The target is the FMN reductase (NADH) RutF from Roseobacteraceae.

Target sequence: MPSEEITMTDSQTFVEGMSRLAAGVSLVTTIGEDGAPLGMLATAVTSVSADPPTLLVCVNQSATMHADLIRSGTFCVNVLGEANAEIARRFSSGADRAARFATGDWRRVGREAPVLADSLVSFNCRIETTVPGGTHTVVIGRVVDLATPPVTGGPLVYFGRGYLHG

Starting minibinder sequence: SKDEAEAKLTLKKLQILIAIIENMLNDEKLKKFMEDNGMKGIYEEARKQLDEAKKVAEEGDKEKMKEYLKVLVEILEALVYIRNAMYASQ

Co-folded model of the target and the binder:
Amino acid sequence: MPSEEITMTDSQTFVEGMSRLAAGVSLVTTIGEDGAPLGMLATAVTSVSADPPTLLVCVNQSATMHADLIRSGTFCVNVLGEANAEIARRFSSGADRAARFATGDWRRVGREAPVLADSLVSFNCRIETTVPGGTHTVVIGRVVDLATPPVTGGPLVYFGRGYLHG
Amino acid sequence: SKDEAEAKLTLKKLQILIAIIENMLNDEKLKKFMEDNGMKGIYEEARKQLDEAKKVAEEGDKEKMKEYLKVLVEILEALVYIRNAMYASQ
Repeated sequence: MPSEEITMTDSQTFVEGMSRLAAGVSLVTTIGEDGAPLGMLATAVTSVSADPPTLLVCVNQSATMHADLIRSGTFCVNVLGEANAEIARRFSSGADRAARFATGDWRRVGREAPVLADSLVSFNCRIETTVPGGTHTVVIGRVVDLATPPVTGGPLVYFGRGYLHG
Repeated sequence: SKDEAEAKLTLKKLQILIAIIENMLNDEKLKKFMEDNGMKGIYEEARKQLDEAKKVAEEGDKEKMKEYLKVLVEILEALVYIRNAMYASQ
């Protein structure tokens, strides 16, 4: 984690972090069995509760990281800003999945989900419950830590939403 | 038994989705946004399915509850997209 400024996420800090999510796209990251970093773009992310701080992500069951996400039980929601456009483009293209993490300011600690250090906000989460549906799984995560870098721009609005499924 | 344990877990998951969806549908800003943007029918269908899911949860039939988990996951995903669109429009 780039900072320990919030080691126990309180509801006010969670609410502020979630306000940065509202209009944008996020990069949801997790870790594979062998320690390899994994990630996908997501727009179906929203808050569930501020106390305890809880969010959800709707994950397509066909997503390549779906099984690893469920297995690892840990993920990070990295809310993207305008400065993160190139990283977003890299994850949206589908090409060269192995190179996706080669650039970008990633914090990687042990077997934890990668954290994008220059995101608008990053929510470190542990899976509390999963609810598989027909084509998607609702992943409900307890926020155990978050990082709020200085705000220097607005949210990334990703215009290529069709190939991101939303 | 294992069948009873599975049904209890299914009920718990269904109740979680019901609570989340109901909270979203009770948001008057979201309701107004949907009405103003031609999605009143979608709102009404979501409310109808939520009401049915509540009846299914009270009955406790495992097969029906599993069916409604799938229905509510789809509804929840749609509502999340719509609410995010509302926020982007502000």

All structures here are predicted, and every effect on binding is computed from them rather than measured.

The first mutant changes Asn84 to Leu and Ala88 to Leu in binder helix 4, and it is predicted to bind more weakly than the starting design. Asn84 hydrogen-bonds to the backbone of target Thr43, whereas Leu84 cannot and only grazes that region. Leu88 keeps the alanine's contact with target Ala23 and adds Val157. The lost hydrogen bond is a plausible cost, though neither substitution is isolated. The starting design remains the baseline.

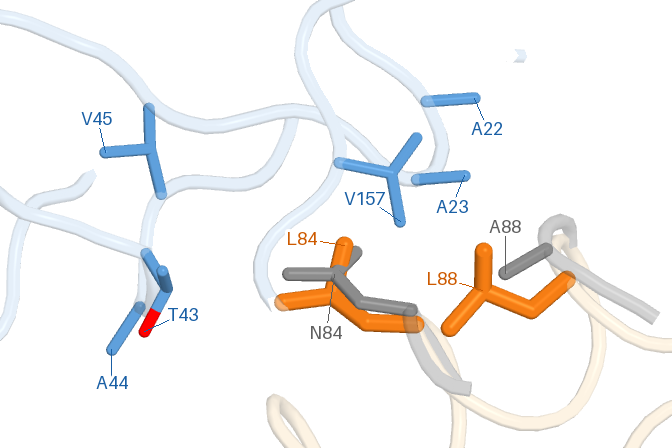
Asn84 to Leu and Ala88 to Leu near target Ala23, Thr43 and Val157, with old side chains gray, new ones orange and target residues blue. Only one of the repeated predictions is pictured each time, with dashes for its possible hydrogen bonds; the description keeps to bonds found in a majority of the models.

Pairing Val73 to Leu with Asn84 to Leu, both in helix 4, decreases predicted affinity sharply. In the baseline, Val73 sits against target Val131, Gly133, His136 and Val138. The mutant cannot be placed reliably on the target, so there are no new contacts to interpret.

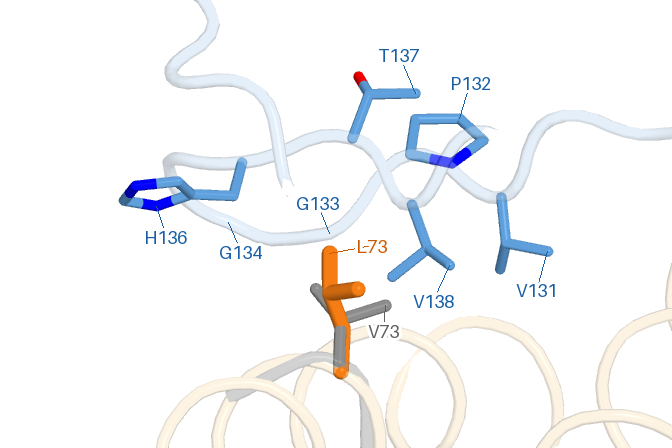
Val73 to Leu, overlaid on the baseline pose, with target Val131, Gly133, His136 and Val138.

Leu69 to Phe with Arg83 to His, again in helix 4, ranks far worse. Phe69 still meets target Val131, but His83 hardly reaches target Thr46, to which the arginine hydrogen-bonds. Binder Lys70 and Val73 also lose their packing against target Gly133 and Val131, respectively. Histidine may be too short, or the phenyl ring may displace its neighbors.

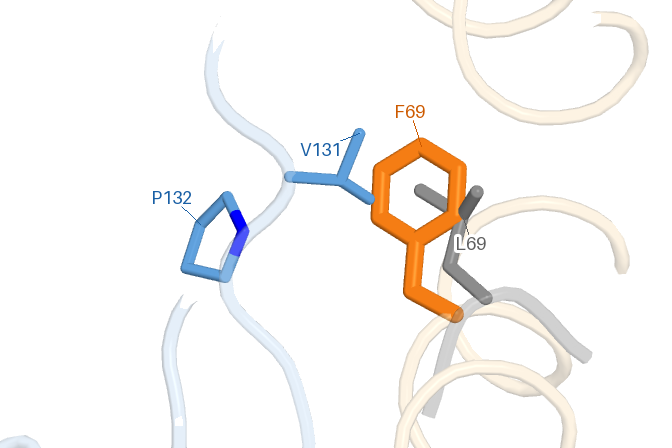
Leu69 to Phe beside target Val131 and Pro132.

The combination of Leu76 to Met and Arg83 to Gln is strongly disfavored by the calculation. Both helix 4 positions keep their target partners: Met76 lies against Leu56 and Val138, and Gln83 hydrogen-bonds to Thr46. Elsewhere, binder Glu77 loses its hydrogen bond to target His136, while binder Glu74 bonds to target Thr135 and binder Leu17 reaches target Val138. These exchanges do not readily explain so large a drop.

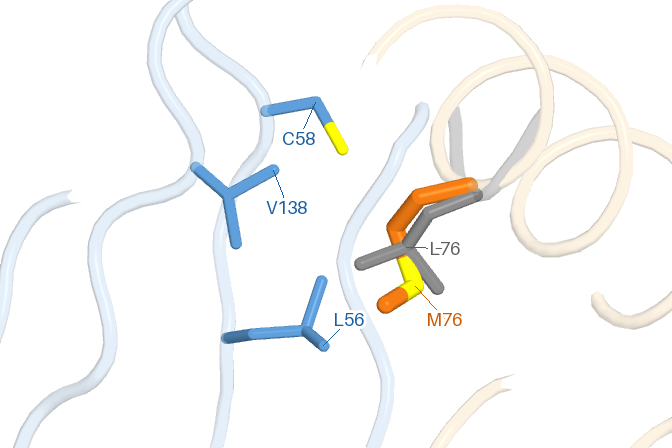
Leu76 to Met with target Leu56, Cys58 and Val138, the old binder overlaid on the new pose.

Val80 to Phe, in helix 4, leaves predicted affinity about the same. The ring keeps valine's contacts with target Ala44 and Thr46 and extends to Val45, Leu56 and Cys58, but the binder shifts. Among the gains is a salt bridge from binder Lys12 to target Glu128, while binder Leu17, Lys70 and Leu76 part from target Val131, Gly133 and Val138, respectively. Gains and losses seem to cancel, and Val80 stays.

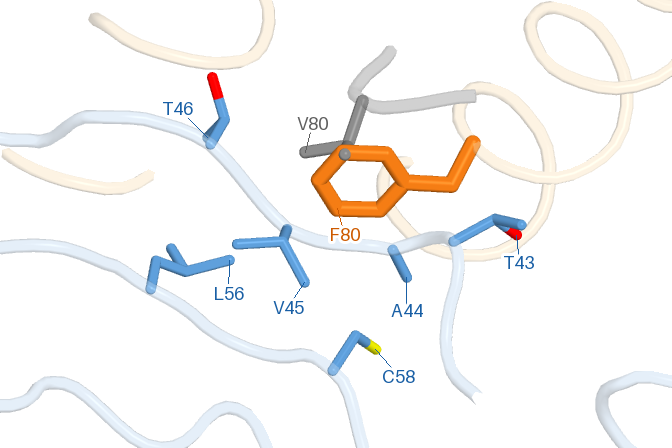
Val80 to Phe among target Ala44, Val45, Thr46, Leu56 and Cys58.

On its own, Val73 to Leu is expected to reduce affinity greatly. Valine's packing around target Gly133 and Val138 gives way to a complex with no dependable arrangement. Leucine is also hydrophobic but branches farther from the backbone, which suggests that the site lacks room for it. This substitution alone could account for the earlier result with Leu84.

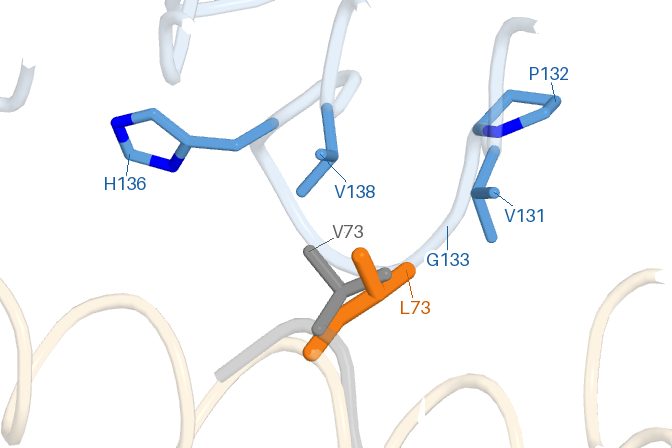
Val73 to Leu with target Val131, Pro132, Gly133, His136 and Val138.

Val73 to Met also ranks far worse, and again the model finds no convincing way to seat the binder. Methionine is unbranched and flexible, so the problem it shares with leucine is probably length. Compact valine appears to let helix 4 lie close to target Gly133, which has no side chain.

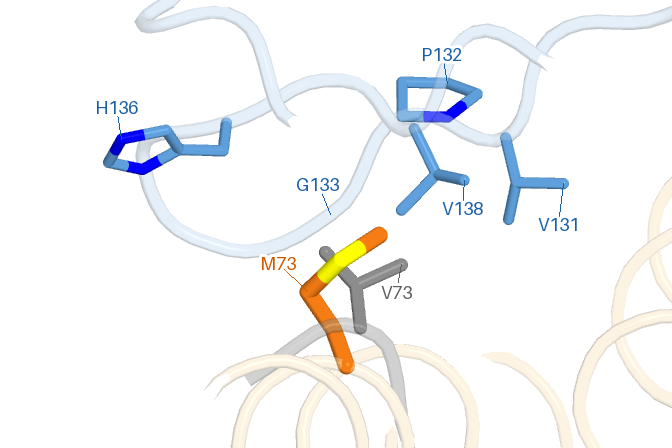
Val73 to Met facing target Val131, Gly133, His136 and Val138.

With Leu17 to Met in helix 1 added to Val73 to Leu, the binder is predicted to bind much more weakly than the baseline. Both original residues touch target Val131, but the mutant's placement is too uncertain to assign contacts. Met17 does not rescue Leu73, and its own effect cannot be read here.

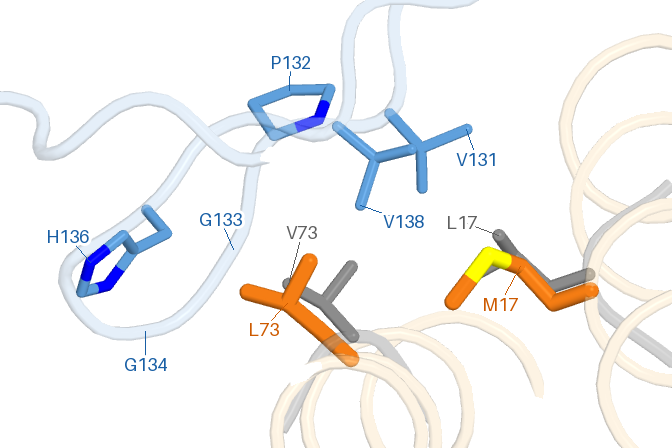
Leu17 to Met and Val73 to Leu around target Val131, Gly133 and Val138.

Changing Tyr81 to Phe and Tyr87 to Arg in helix 4 decreases predicted affinity. Tyr81 brushes target Thr43, while Phe81, lacking the hydroxyl, makes no consistent contact. Arg87 gives up the tyrosine's packing on target Ala22 for a glancing contact with Thr46. Binder Leu69 and Val73 also loosen from target Val131. Thinner packing probably explains the result, but either substitution could be responsible.

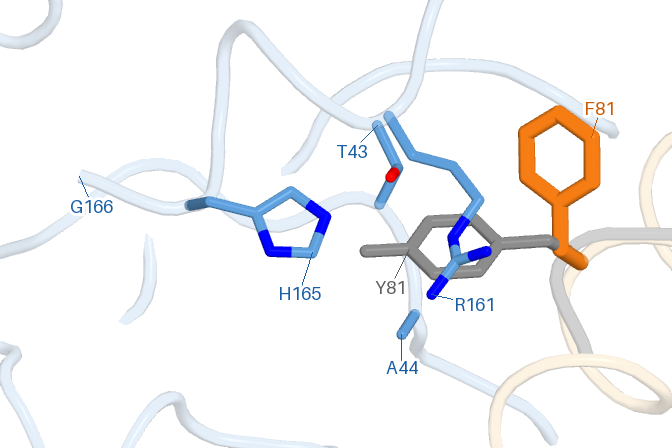
Tyr81 to Phe with target Thr43, Ala44, Arg161 and His165.

The single substitution Tyr81 to His gives a mutant that is predicted to bind more tightly. Where tyrosine only skims target Thr43, histidine settles against both Thr43 and Ala44. Its smaller ring seems to fit this loop more closely. His81 is carried forward in the new baseline.

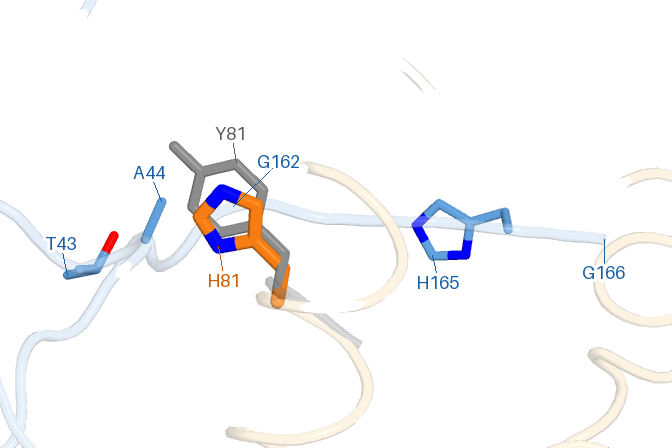
Tyr81 to His with target Thr43, Ala44, Gly162 and His165.

Lys13 to Asn in helix 1, together with Lys70 to Ala in helix 4, is favored by the calculation. Asn13 stays against target Val131 but lacks the lysine's hydrogen bond to the Thr130 backbone. Ala70 retains little of the lysine's packing on target Gly133 and Gly134, and binder Val73 and Glu77 lose their hold on target His136. These losses do not explain the improvement. Removing long, charged side chains may lower the cost of ordering and desolvating the interface, though that is conjecture. Both substitutions join His81 in the baseline.

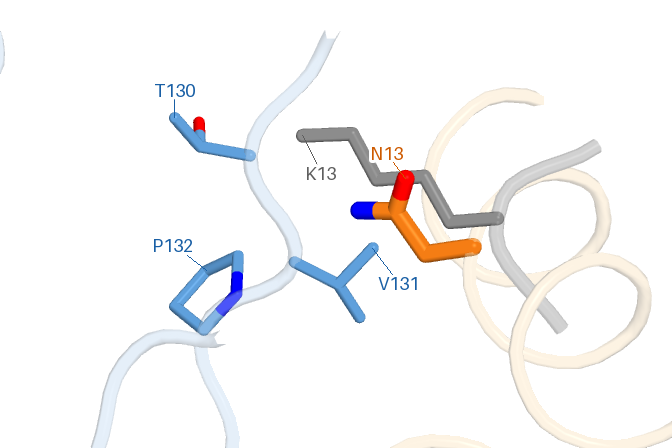
Lys13 to Asn beside target Thr130, Val131 and Pro132.

Asp3 to Glu with His81 to Leu ranks about level with this baseline. Position 3, in helix 1, makes no lasting target contact with either residue. Leu81 covers target Thr43 and Ala44 as histidine does, and binder Val73 regains target His136. This suggests that fit matters more than polarity at position 81. Neither substitution is kept.

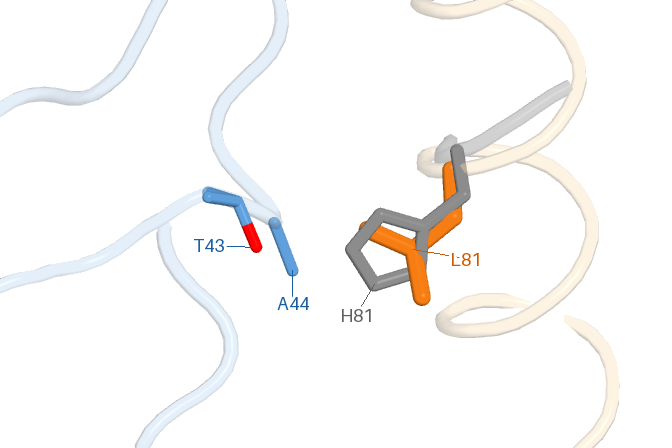
His81 to Leu against target Thr43 and Ala44.

For Leu69 to Ile, predicted affinity is essentially unchanged. Either isomer lies at the fringe of target Val131, Pro132 and Gly133, which may be why the branching matters little. Binder Val73 and Glu77 recover their contacts with target His136, including the glutamate's hydrogen bond, without evident benefit. The baseline keeps Leu69.

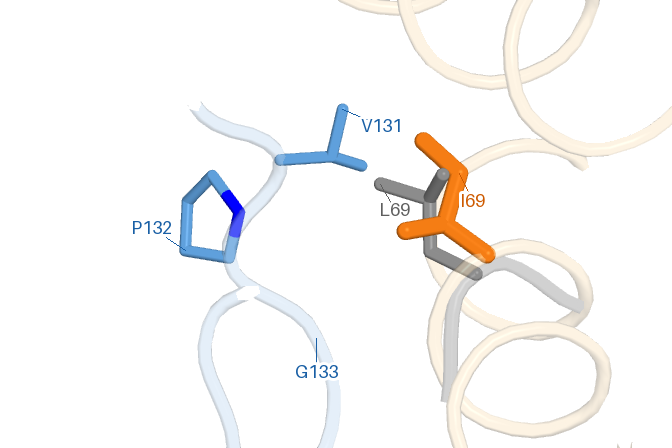
Leu69 to Ile near target Val131, Pro132 and Gly133.

Combining Leu17 to Gln with Leu69 to Ile is expected to reduce affinity substantially. Gln17 still rests on target Val131 and Ile69 remains peripheral, while the binder gains packing on target His136 and a hydrogen bond to Thr135. Since Ile69 alone is neutral, glutamine is the likely cause. Its polar amide presumably pays to shed water against a valine side chain that offers no hydrogen bond in return.

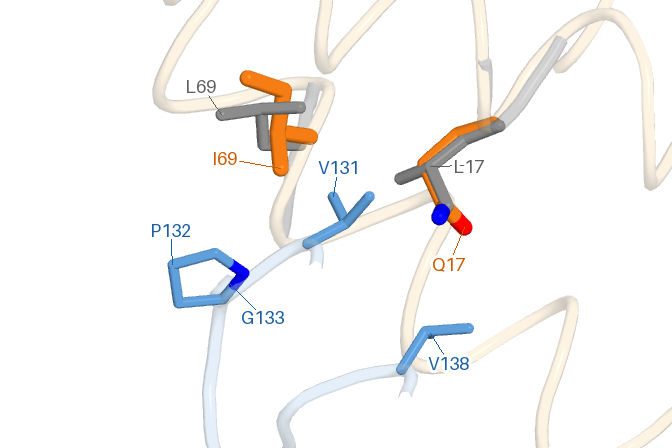
Leu17 to Gln and Leu69 to Ile with target Val131, Gly133 and Val138, the old binder overlaid on the new pose.

The Leu17 to Phe mutant ranks far worse. Phenylalanine keeps leucine's contact with target Val131 and adds Val138, so the contacts alone give no reason for the drop. The rigid ring may be too bulky here. Taken with glutamine, it suggests that position 17 needs leucine's size as well as its nonpolar character.

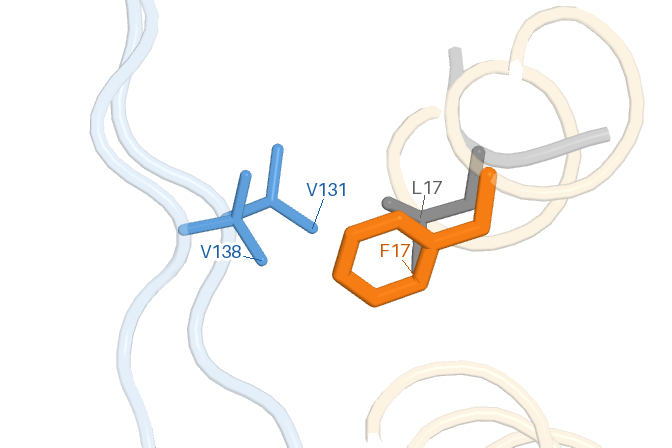
Leu17 to Phe with target Val131 and Val138.

Ile20 to Trp, in helix 1, brings a large decrease in predicted affinity. Isoleucine contacts target Leu56, whereas tryptophan lies against Val48 and Ile140. Binder Leu76 also loses target Leu56, and binder Asn84 loses its bond to the backbone of target Thr43, although binder His81 gains a hydrogen bond to that threonine. The large indole probably disturbs the seating of both helices, and it is not kept.

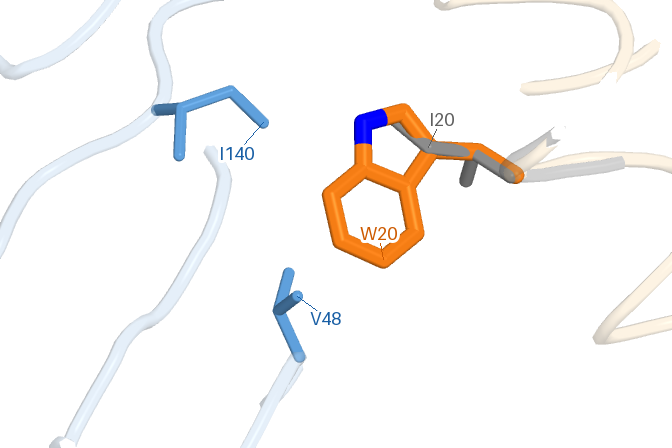
Ile20 to Trp with target Val48 and Ile140, the old binder overlaid on the new pose.

The best design overall carries Lys13 to Asn, Lys70 to Ala and Tyr81 to His, and it is predicted to bind much more tightly than the starting design.

Final sequence: SKDEAEAKLTLKNLQILIAIIENMLNDEKLKKFMEDNGMKGIYEEARKQLDEAKKVAEEGDKEKMKEYLAVLVEILEALVHIRNAMYASQ

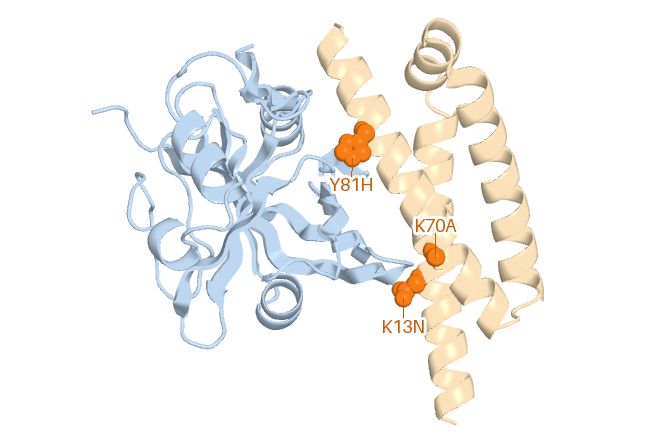
The final complex, with the target pale blue, the binder pale orange and the substituted side chains as orange spheres.

The predictions favor a binder that lays modestly sized aliphatic side chains across the target's strands: Leu17 on target Val131, Ile20 on Leu56, Val73 on Gly133 and Val138, Leu76 on Leu56 and Val138, and Val80 on the stretch from Ala44 to Thr46. Beside this patch, binder Arg83 hydrogen-bonds to target Thr46 and the Ser47 backbone, and binder Asn84 to the backbone of target Thr43 and Val45. Both seem worth keeping, although they are only ever replaced alongside another substitution.

At binder position 81, the calculation prefers a side chain that fits against target Thr43 and Ala44, with histidine and apparently leucine both serving. It also favors Asn13 and Ala70, as a pair, over the lysines. The changes to avoid are longer side chains at position 73, glutamine or phenylalanine at 17, and tryptophan at 20. Phenylalanine is tolerated at 80, but in none of these mutants does extra bulk bring a gain in predicted affinity.